Q: The target is ribonuclease VapC from a Candidatus Bathyarchaeota archaeon, possibly just one domain of it.

Target sequence: MQTVILDSNILVKLVANEPGSDEVRKHIEALLEGGSDLYTVDLALLEALNALWKHAKLSGDLDESEALNASEDLIQIYTRLNILESKMLYREVLELALSLNITVYDALYIAATRKLGAKLYTADRRLRDIASRYVIMLET

Starting minibinder: MASFLDFLSSEEVREFDTIIIKYYLILRRSDLSDDEIEEEIRKFLKKNEERIKEFAKIAAESGDDSEDEKFLRLLVELLERQ

A model of the two together, with the target as the first chain:
Amino acid sequence: MQTVILDSNILVKLVANEPGSDEVRKHIEALLEGGSDLYTVDLALLEALNALWKHAKLSGDLDESEALNASEDLIQIYTRLNILESKMLYREVLELALSLNITVYDALYIAATRKLGAKLYTADRRLRDIASRYVIMLET
Amino acid sequence: MASFLDFLSSEEVREFDTIIIKYYLILRRSDLSDDEIEEEIRKFLKKNEERIKEFAKIAAESGDDSEDEKFLRLLVELLERQ
């Protein structure tokens, strides 16, 4: 049994049609079949909601009703994940952000991954490049 | 108010969570038509029928009216339409 931390961009790909979304959905299904424990952080919900907002108001590939429907599916999936609260990680998050000169938002995912001895699953190449120096990344 | 999930083992909770996640993964298939998604949902529910009905029985016996219990009722209703 392995533990995987999902970045918000993975959550968005589960409920929106972005490049790679079908691959992510298949990968998440495989992780569930393998008995993996799926985690995310409390911040990830707001980041994913913000991404849906961008799909509706900036890209225009979703209308507002479609973005709201996606948010309903998002909360149903999110509720079934194990959630690490940022308040329980706050000290390591700030220590990492300061020492590595990265944002606290990136540091939160790194800290959560370290705490659980997990693997980090992200579709963000920038976060993957930063985090791979400090945590194990989920291979795709 | 307590959820019926409080009466389940950790493994049973994981099974319940997995069923819900997989249901939404099917709903979000972009490579399938609405009719194909409906058929995939039917097959998925049939494959898990015994487990879904077991959870629904526990939820009903606990008097739970949570969102989780309402979702289970939806799944059972869909199964019975098959």

A: All structures and binding outcomes here come from prediction, with nothing measured.

Q: What does F71M do, in the binder's third helix?

A: The modelled interface improves. Phe71 has no consistent contact with the target, whereas Met71 grazes the target's Gln76. A flexible side chain may fit this edge better than a rigid ring, though so light a touch explains little. This design becomes the reference.

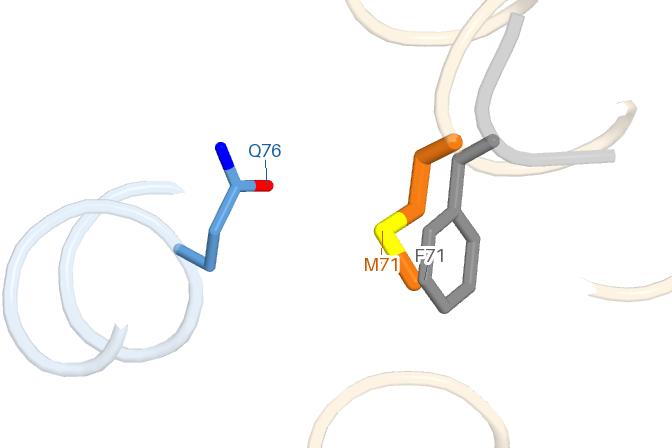
F71M beside the target's Gln76, with the old side chain gray, the new one orange and target residues blue. Only one of the repeated predictions is pictured each time, with dashes for its possible hydrogen bonds; the discussion ignores those that don't recur across predictions.

Q: How about R14F+F16Y+L25K, all in the first helix?

A: The design ranks far lower, and the model cannot place it with confidence. In the reference, the binder's Arg14 forms a salt bridge with the target's Asp37, Phe16 rests on the target's Arg80, and Leu25 nestles among the target's Leu14, Arg25, Ile28 and Glu29. Removing the bridge or pushing a charge into that partly oily patch could each be costly. The reference stays.

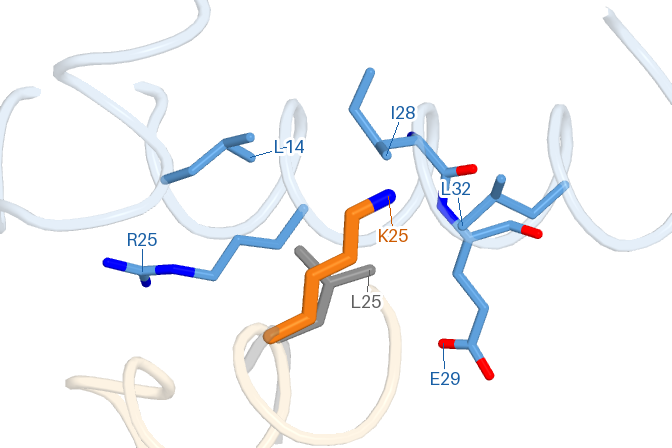
L25K, overlaid on the reference pose, with the target's Leu14, Arg25, Ile28, Glu29 and Leu32.

Q: And F16Q+L25F+R28K in the same helix?

A: By the model, this is far less likely to bind, and no reliable pose emerges. Besides altering the binder's Phe16 and Leu25, it replaces Arg28, which hydrogen-bonds to the backbone of the target's Val15 and pairs with its Asp73. With three contacting residues changed together, none can be singled out. All three changes are dropped.

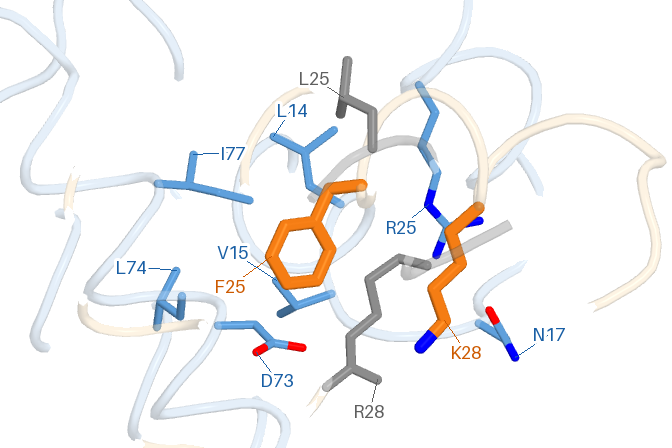
R28K and L25F, overlaid on the reference pose, near the target's Leu14, Val15, Arg25, Asp73 and Ile77.

Q: What happens with I21K alone?

A: The modelled interaction gets much weaker, leaving no trustworthy pose. The binder's Ile21, in the first helix, lies against the target's Leu32 and Arg80. Lysine would put a positive charge beside both a hydrophobic side chain and another positive charge, which probably explains the loss. Ile21 stays.

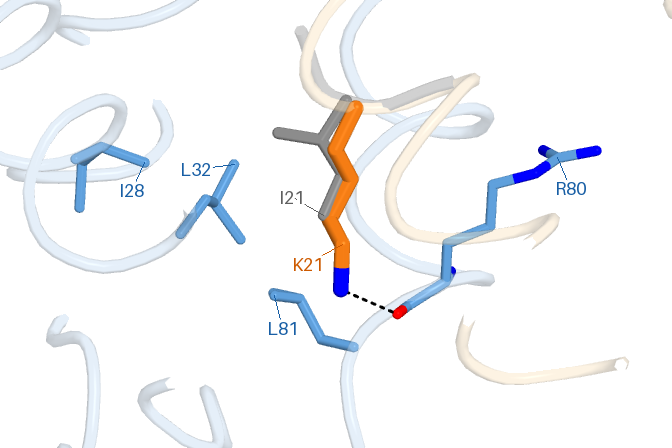
I21K among the target's Ile28, Leu32, Arg80 and Leu81.

Q: Where does I20V+K22L+L27K, also in the first helix, leave the design?

A: It ranks higher. Val20 keeps the contact Ile20 has with the target's Arg80. Leu22 gives up the lysine's salt bridge to the target's Glu33 and lies against its Glu29 and Leu32. Lys27 forms a salt bridge with the target's Asp73, where leucine makes no lasting contact, and the binder's Ile21 now reaches the target's Ile77. The new charge pair and the hydrophobic packing may both help. All three changes enter the reference.

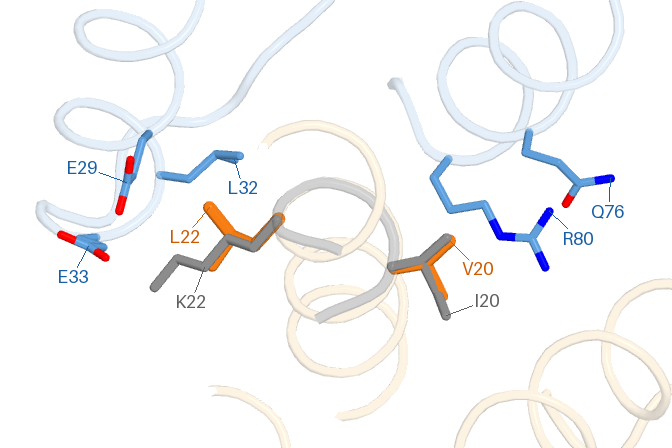
K22L and I20V with the target's Glu29, Leu32, Glu33, Gln76 and Arg80.

Q: What is the effect of D17N?

A: The modelled interface deteriorates sharply, and the binder sits differently. Asp17, in its first helix, packs against the target's Arg80 and forms a salt bridge with it. Asn17 is similar in size but neutral, and ends up hydrogen-bonded to the target's Arg25. Since this is the only change, the negative charge seems to help position the helix. Asp17 is retained.

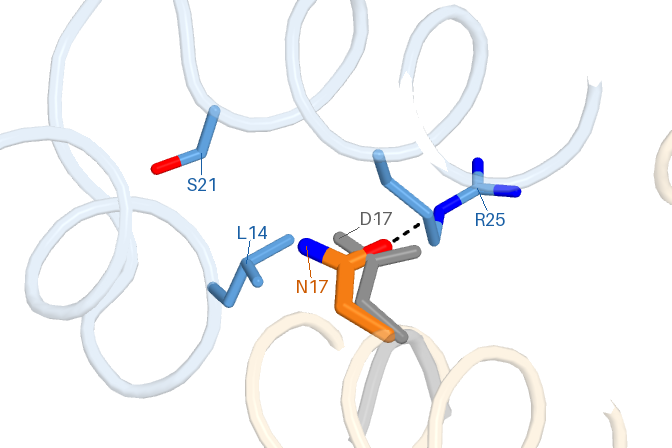
D17N, with the two designs superimposed, near the target's Leu14, Ser21 and Arg25.

Q: How does V20L+L25F+S30H fare?

A: It ranks much lower. In the binder's first helix, Leu20 still meets the target's Arg80, and Phe25 adds the target's Arg25 and Ile77 to the leucine's contacts. In the following loop, His30 loses the serine's hydrogen bonds to the target's Asp22 and lies by its Ala16 and Asn17. The binder's Ile21 and Leu22 also lose packing, so the larger side chains may be disturbing their neighbours' fit. The reference is unchanged.

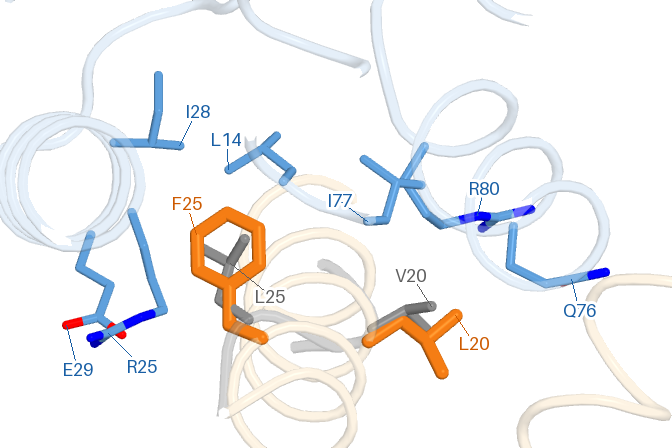
L25F and V20L with the target's Leu14, Arg25, Ile28, Glu29, Ile77 and Arg80.

Q: What about D17G+Y24W+D68Y, across the first and third helices?

A: The modelled interaction becomes far weaker, in a different pose. The binder's Asp17 and Asp68 both form salt bridges with the target's Arg80, and both bridges vanish. Gly17 only brushes the target's Arg25, and Tyr68 hydrogen-bonds to its Glu29. Tyr24 lies on the target's Asp73, Gln76 and Ile77, but Trp24 lands on its Leu32 and Glu33. Given D17N, losing the acids is a plausible cause. Nothing is carried forward.

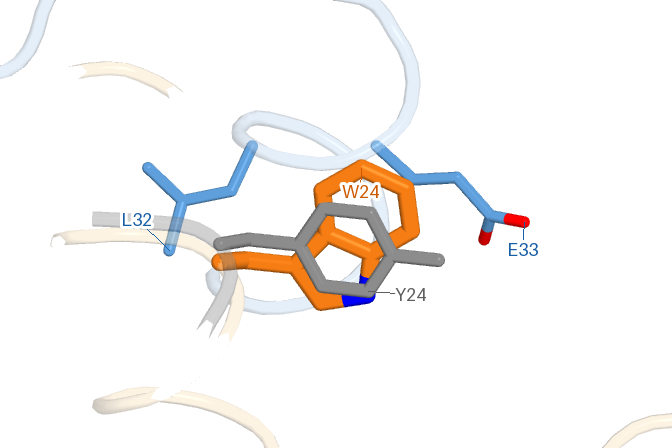
Y24W, with the two designs superimposed, beside the target's Leu32 and Glu33.

Q: What comes of V20Y+L22M+E67Q, in those same helices?

A: The model finds it much less likely to bind. Tyr20 keeps the contact with the target's Arg80 and adds a hydrogen bond to its Gln76, while Met22 touches the same residues as leucine. Gln67 loses the glutamate's faint contact with the target's Gln76 and Arg80, and the binder's Ile21 parts from the target's Ile77. Bulk at position 20 may be unwelcome, but the contacts hardly explain so large a drop. The reference holds.

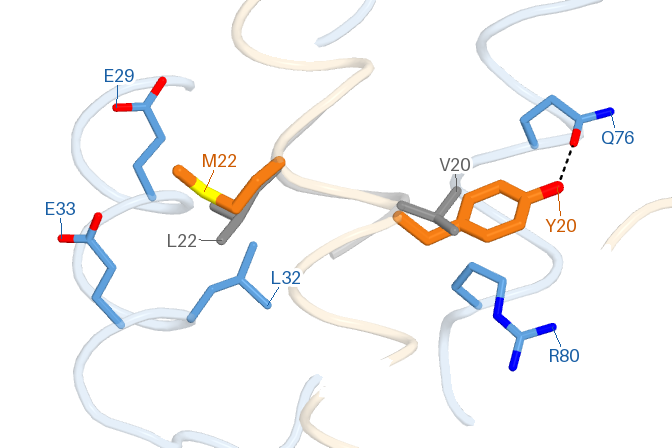
L22M and V20Y with the target's Glu29, Leu32, Glu33, Gln76 and Arg80.

Q: And L5R+R14K+E67D?

A: The modelled interaction gets stronger. Lys14, in the binder's first helix, preserves the salt bridge to the target's Asp37 and adds a hydrogen bond to the backbone of its Gly35. Asp67, in the third helix, just grazes the target's Arg80. Arg5, in the opening loop, comes near that same arginine, a normally unfavorable pairing that leucine does not make. The added hydrogen bond may account for the gain, though it is not isolated. This becomes the reference.

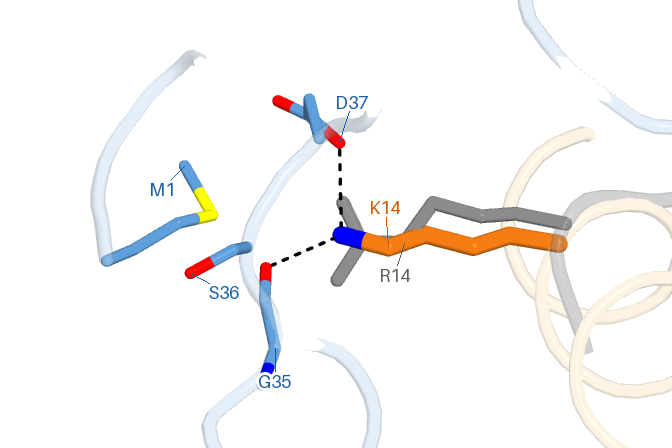
R14K beside the target's Met1, Gly35, Ser36 and Asp37.

Q: What does T18S+R28K+D31L do, in the first helix and the loop after it?

A: The modelled interface deteriorates. Ser18, like threonine, only skims the target's Leu32. Leu31 stays against the target's Asp22 without the aspartate's like charge, which ought to help. Lys28 keeps the arginine's hydrogen bonds and its bridge to the target's Asp73, but no longer touches the target's Ala70. Arginine's broad tip may fill that site better. The changes are discarded.

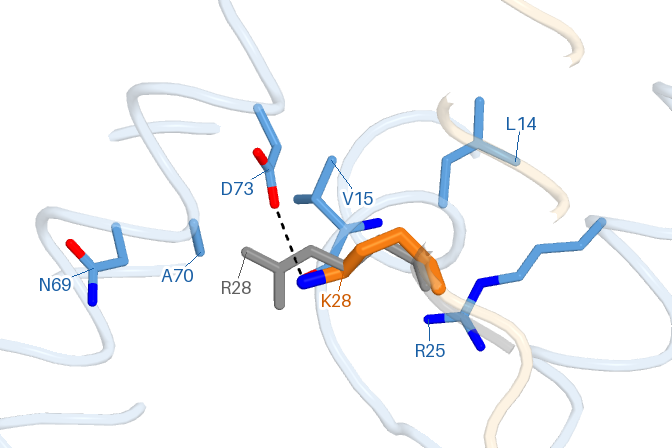
R28K among the target's Leu14, Val15, Arg25, Asn69, Ala70 and Asp73.

Q: How about E11Q+Y24L+D64A?

A: The ranking is about the same. Binder positions 11, in the first helix, and 64, in a loop, have no regular target contact before or after. Leu24 only brushes the target's Asp73, Gln76 and Ile77, on which the tyrosine packs. The ring appears dispensable, although new contacts from the binder's Arg29 and Asp31 could be compensating. The reference remains.

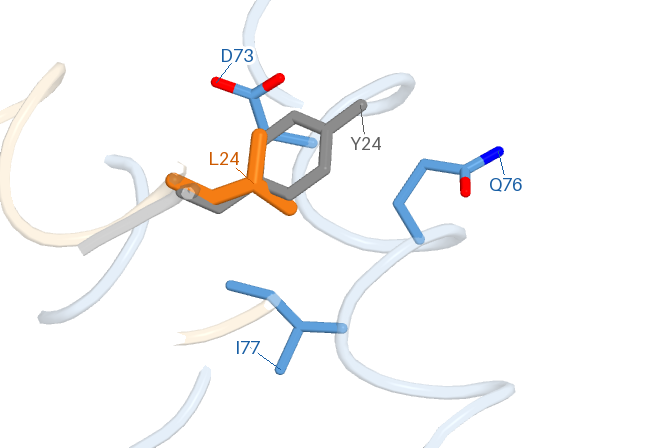
Y24L facing the target's Asp73, Gln76 and Ile77.

Q: What if Y24L comes with second-helix changes, as Y24L+E49R+E61A?

A: The modelled interaction is essentially unchanged. Binder positions 49 and 61 do not engage the target with either side chain, and Leu24 makes the same light contacts as before. That supports some tolerance at position 24, but the reference keeps its tyrosine.

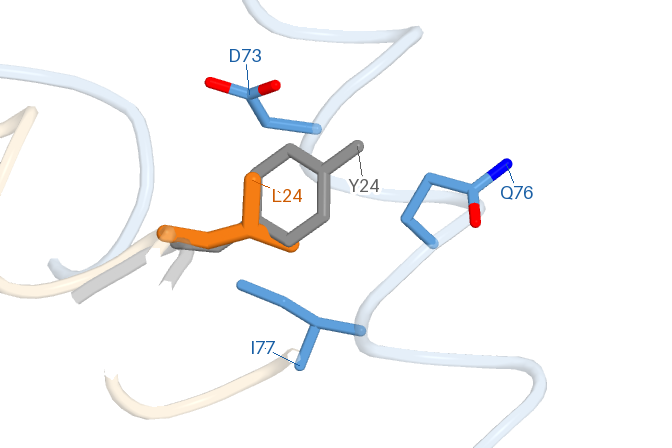
Y24L with the target's Asp73, Gln76 and Ile77.

Q: What is the result of D17V+I21M+R29A?

A: The design ranks far lower and adopts another pose. In the binder's first helix, Val17 loses the aspartate's contact with the target's Arg80. Met21 keeps that arginine but loses the target's Leu32 and Ile77. Loop position 29 moves from the fringes of the target's Asp22 and Arg25 to its Val15 and Asp73. Every replacement of Asp17 so far accompanies a shifted pose, though the other changes may contribute. None is kept.

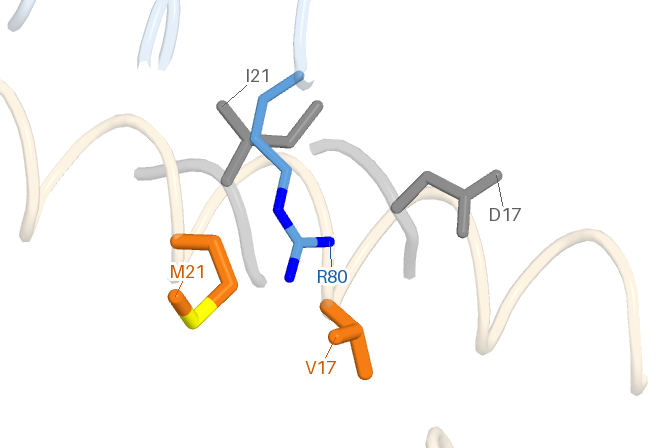
I21M and D17V, with the two designs superimposed, near the target's Arg80.

Q: And T18N+R28K+S30L?

A: The modelled interface deteriorates greatly. Asn18 packs more closely on the target's Leu32 than threonine does, but Lys28 again misses the target's Ala70, and Leu30 has no hydroxyl to hydrogen-bond with its Asp22. The binder's Ile21, Lys27 and Met71 lose contacts too. The fall exceeds that of T18S+R28K+D31L, which suggests Ser30 matters without proving it. The reference stands.

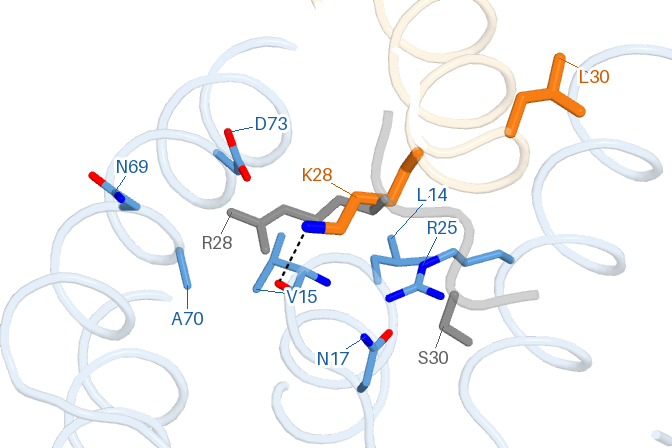
R28K and S30L near the target's Val15, Asn17, Arg25, Ala70 and Asp73.

Q: What does L72I do in the third helix?

A: By the model, it is about as likely to bind. Neither side chain makes sustained contact with the target, and one hydrophobic residue replaces another of equal size. The reference keeps Leu72.

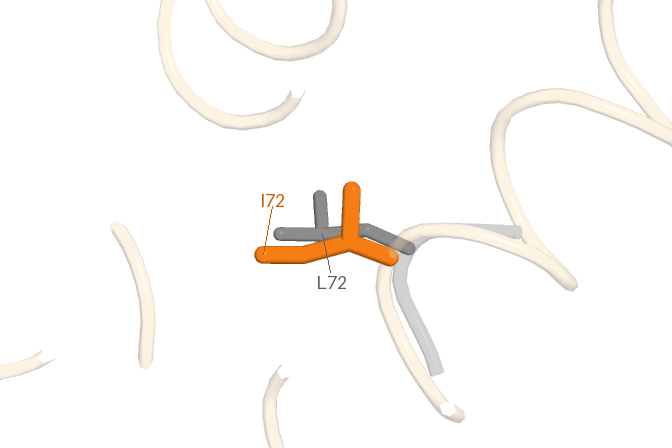
L72I, with no target residue close enough to be drawn.

Q: How does K14R+K27R+M71R turn out?

A: The modelled interaction gets far weaker, and the binder is repositioned. In its first helix, Arg14 pairs with the target's Asp73 instead of Asp37, while Arg27 loses the lysine's bridge to that Asp73. In its third helix, position 71 leaves the target's Gln76 for salt bridges with its Glu29 and Glu33. Arg14 suits the original pose in the starting design, so the other changes or the combination are likelier causes. These changes are not adopted.

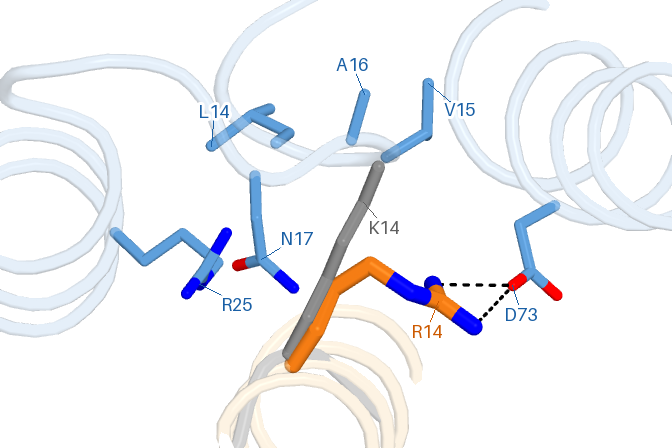
K14R, with the two designs superimposed, near the target's Val15, Ala16, Arg25 and Asp73.

Q: Which design is best overall?

A: The one carrying L5R+R14K+I20V+K22L+L27K+E67D+F71M. It ranks far higher than the start, with a confidently predicted interface.

Final sequence: MASFRDFLSSEEVKEFDTIVILYYLIKRRSDLSDDEIEEEIRKFLKKNEERIKEFAKIAAESGDDSDDEKMLRLLVELLERQ

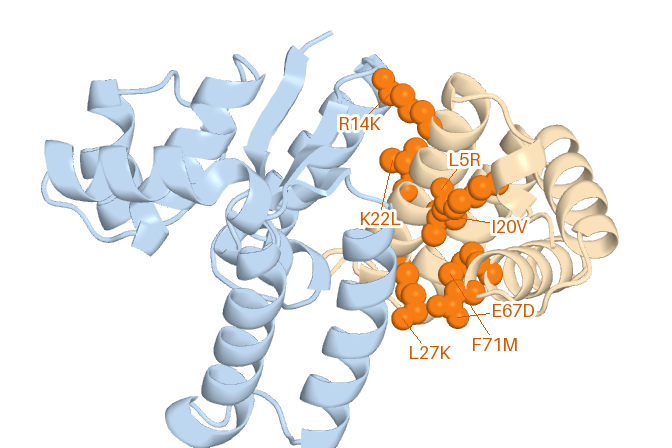
The whole final complex, with the target pale blue, the binder pale orange and side chains that differ from the start as orange spheres.

Q: What does this target want from a binder?

A: The predictions favor a helix with aliphatic side chains at positions 21, 22 and 25, covering the target's Leu14, Ile28, Leu32 and Ile77, and a compact valine at 20. Around them they favor matched polar partners: Asp17 and Asp68 by the target's Arg80, Lys14 at its Asp37, Lys27 and Arg28 at its Asp73, and Ser30 at its Asp22. Methionine suits position 71, near the target's Gln76, while position 24 accepts tyrosine or leucine.

The clearest things to avoid, by the model, are lysine at binder position 21 and a neutral residue at 17. Lysine or phenylalanine at 25, larger residues at 20, lysine at 28 and replacements for Ser30 also accompany lower rankings, though only in combination with other changes.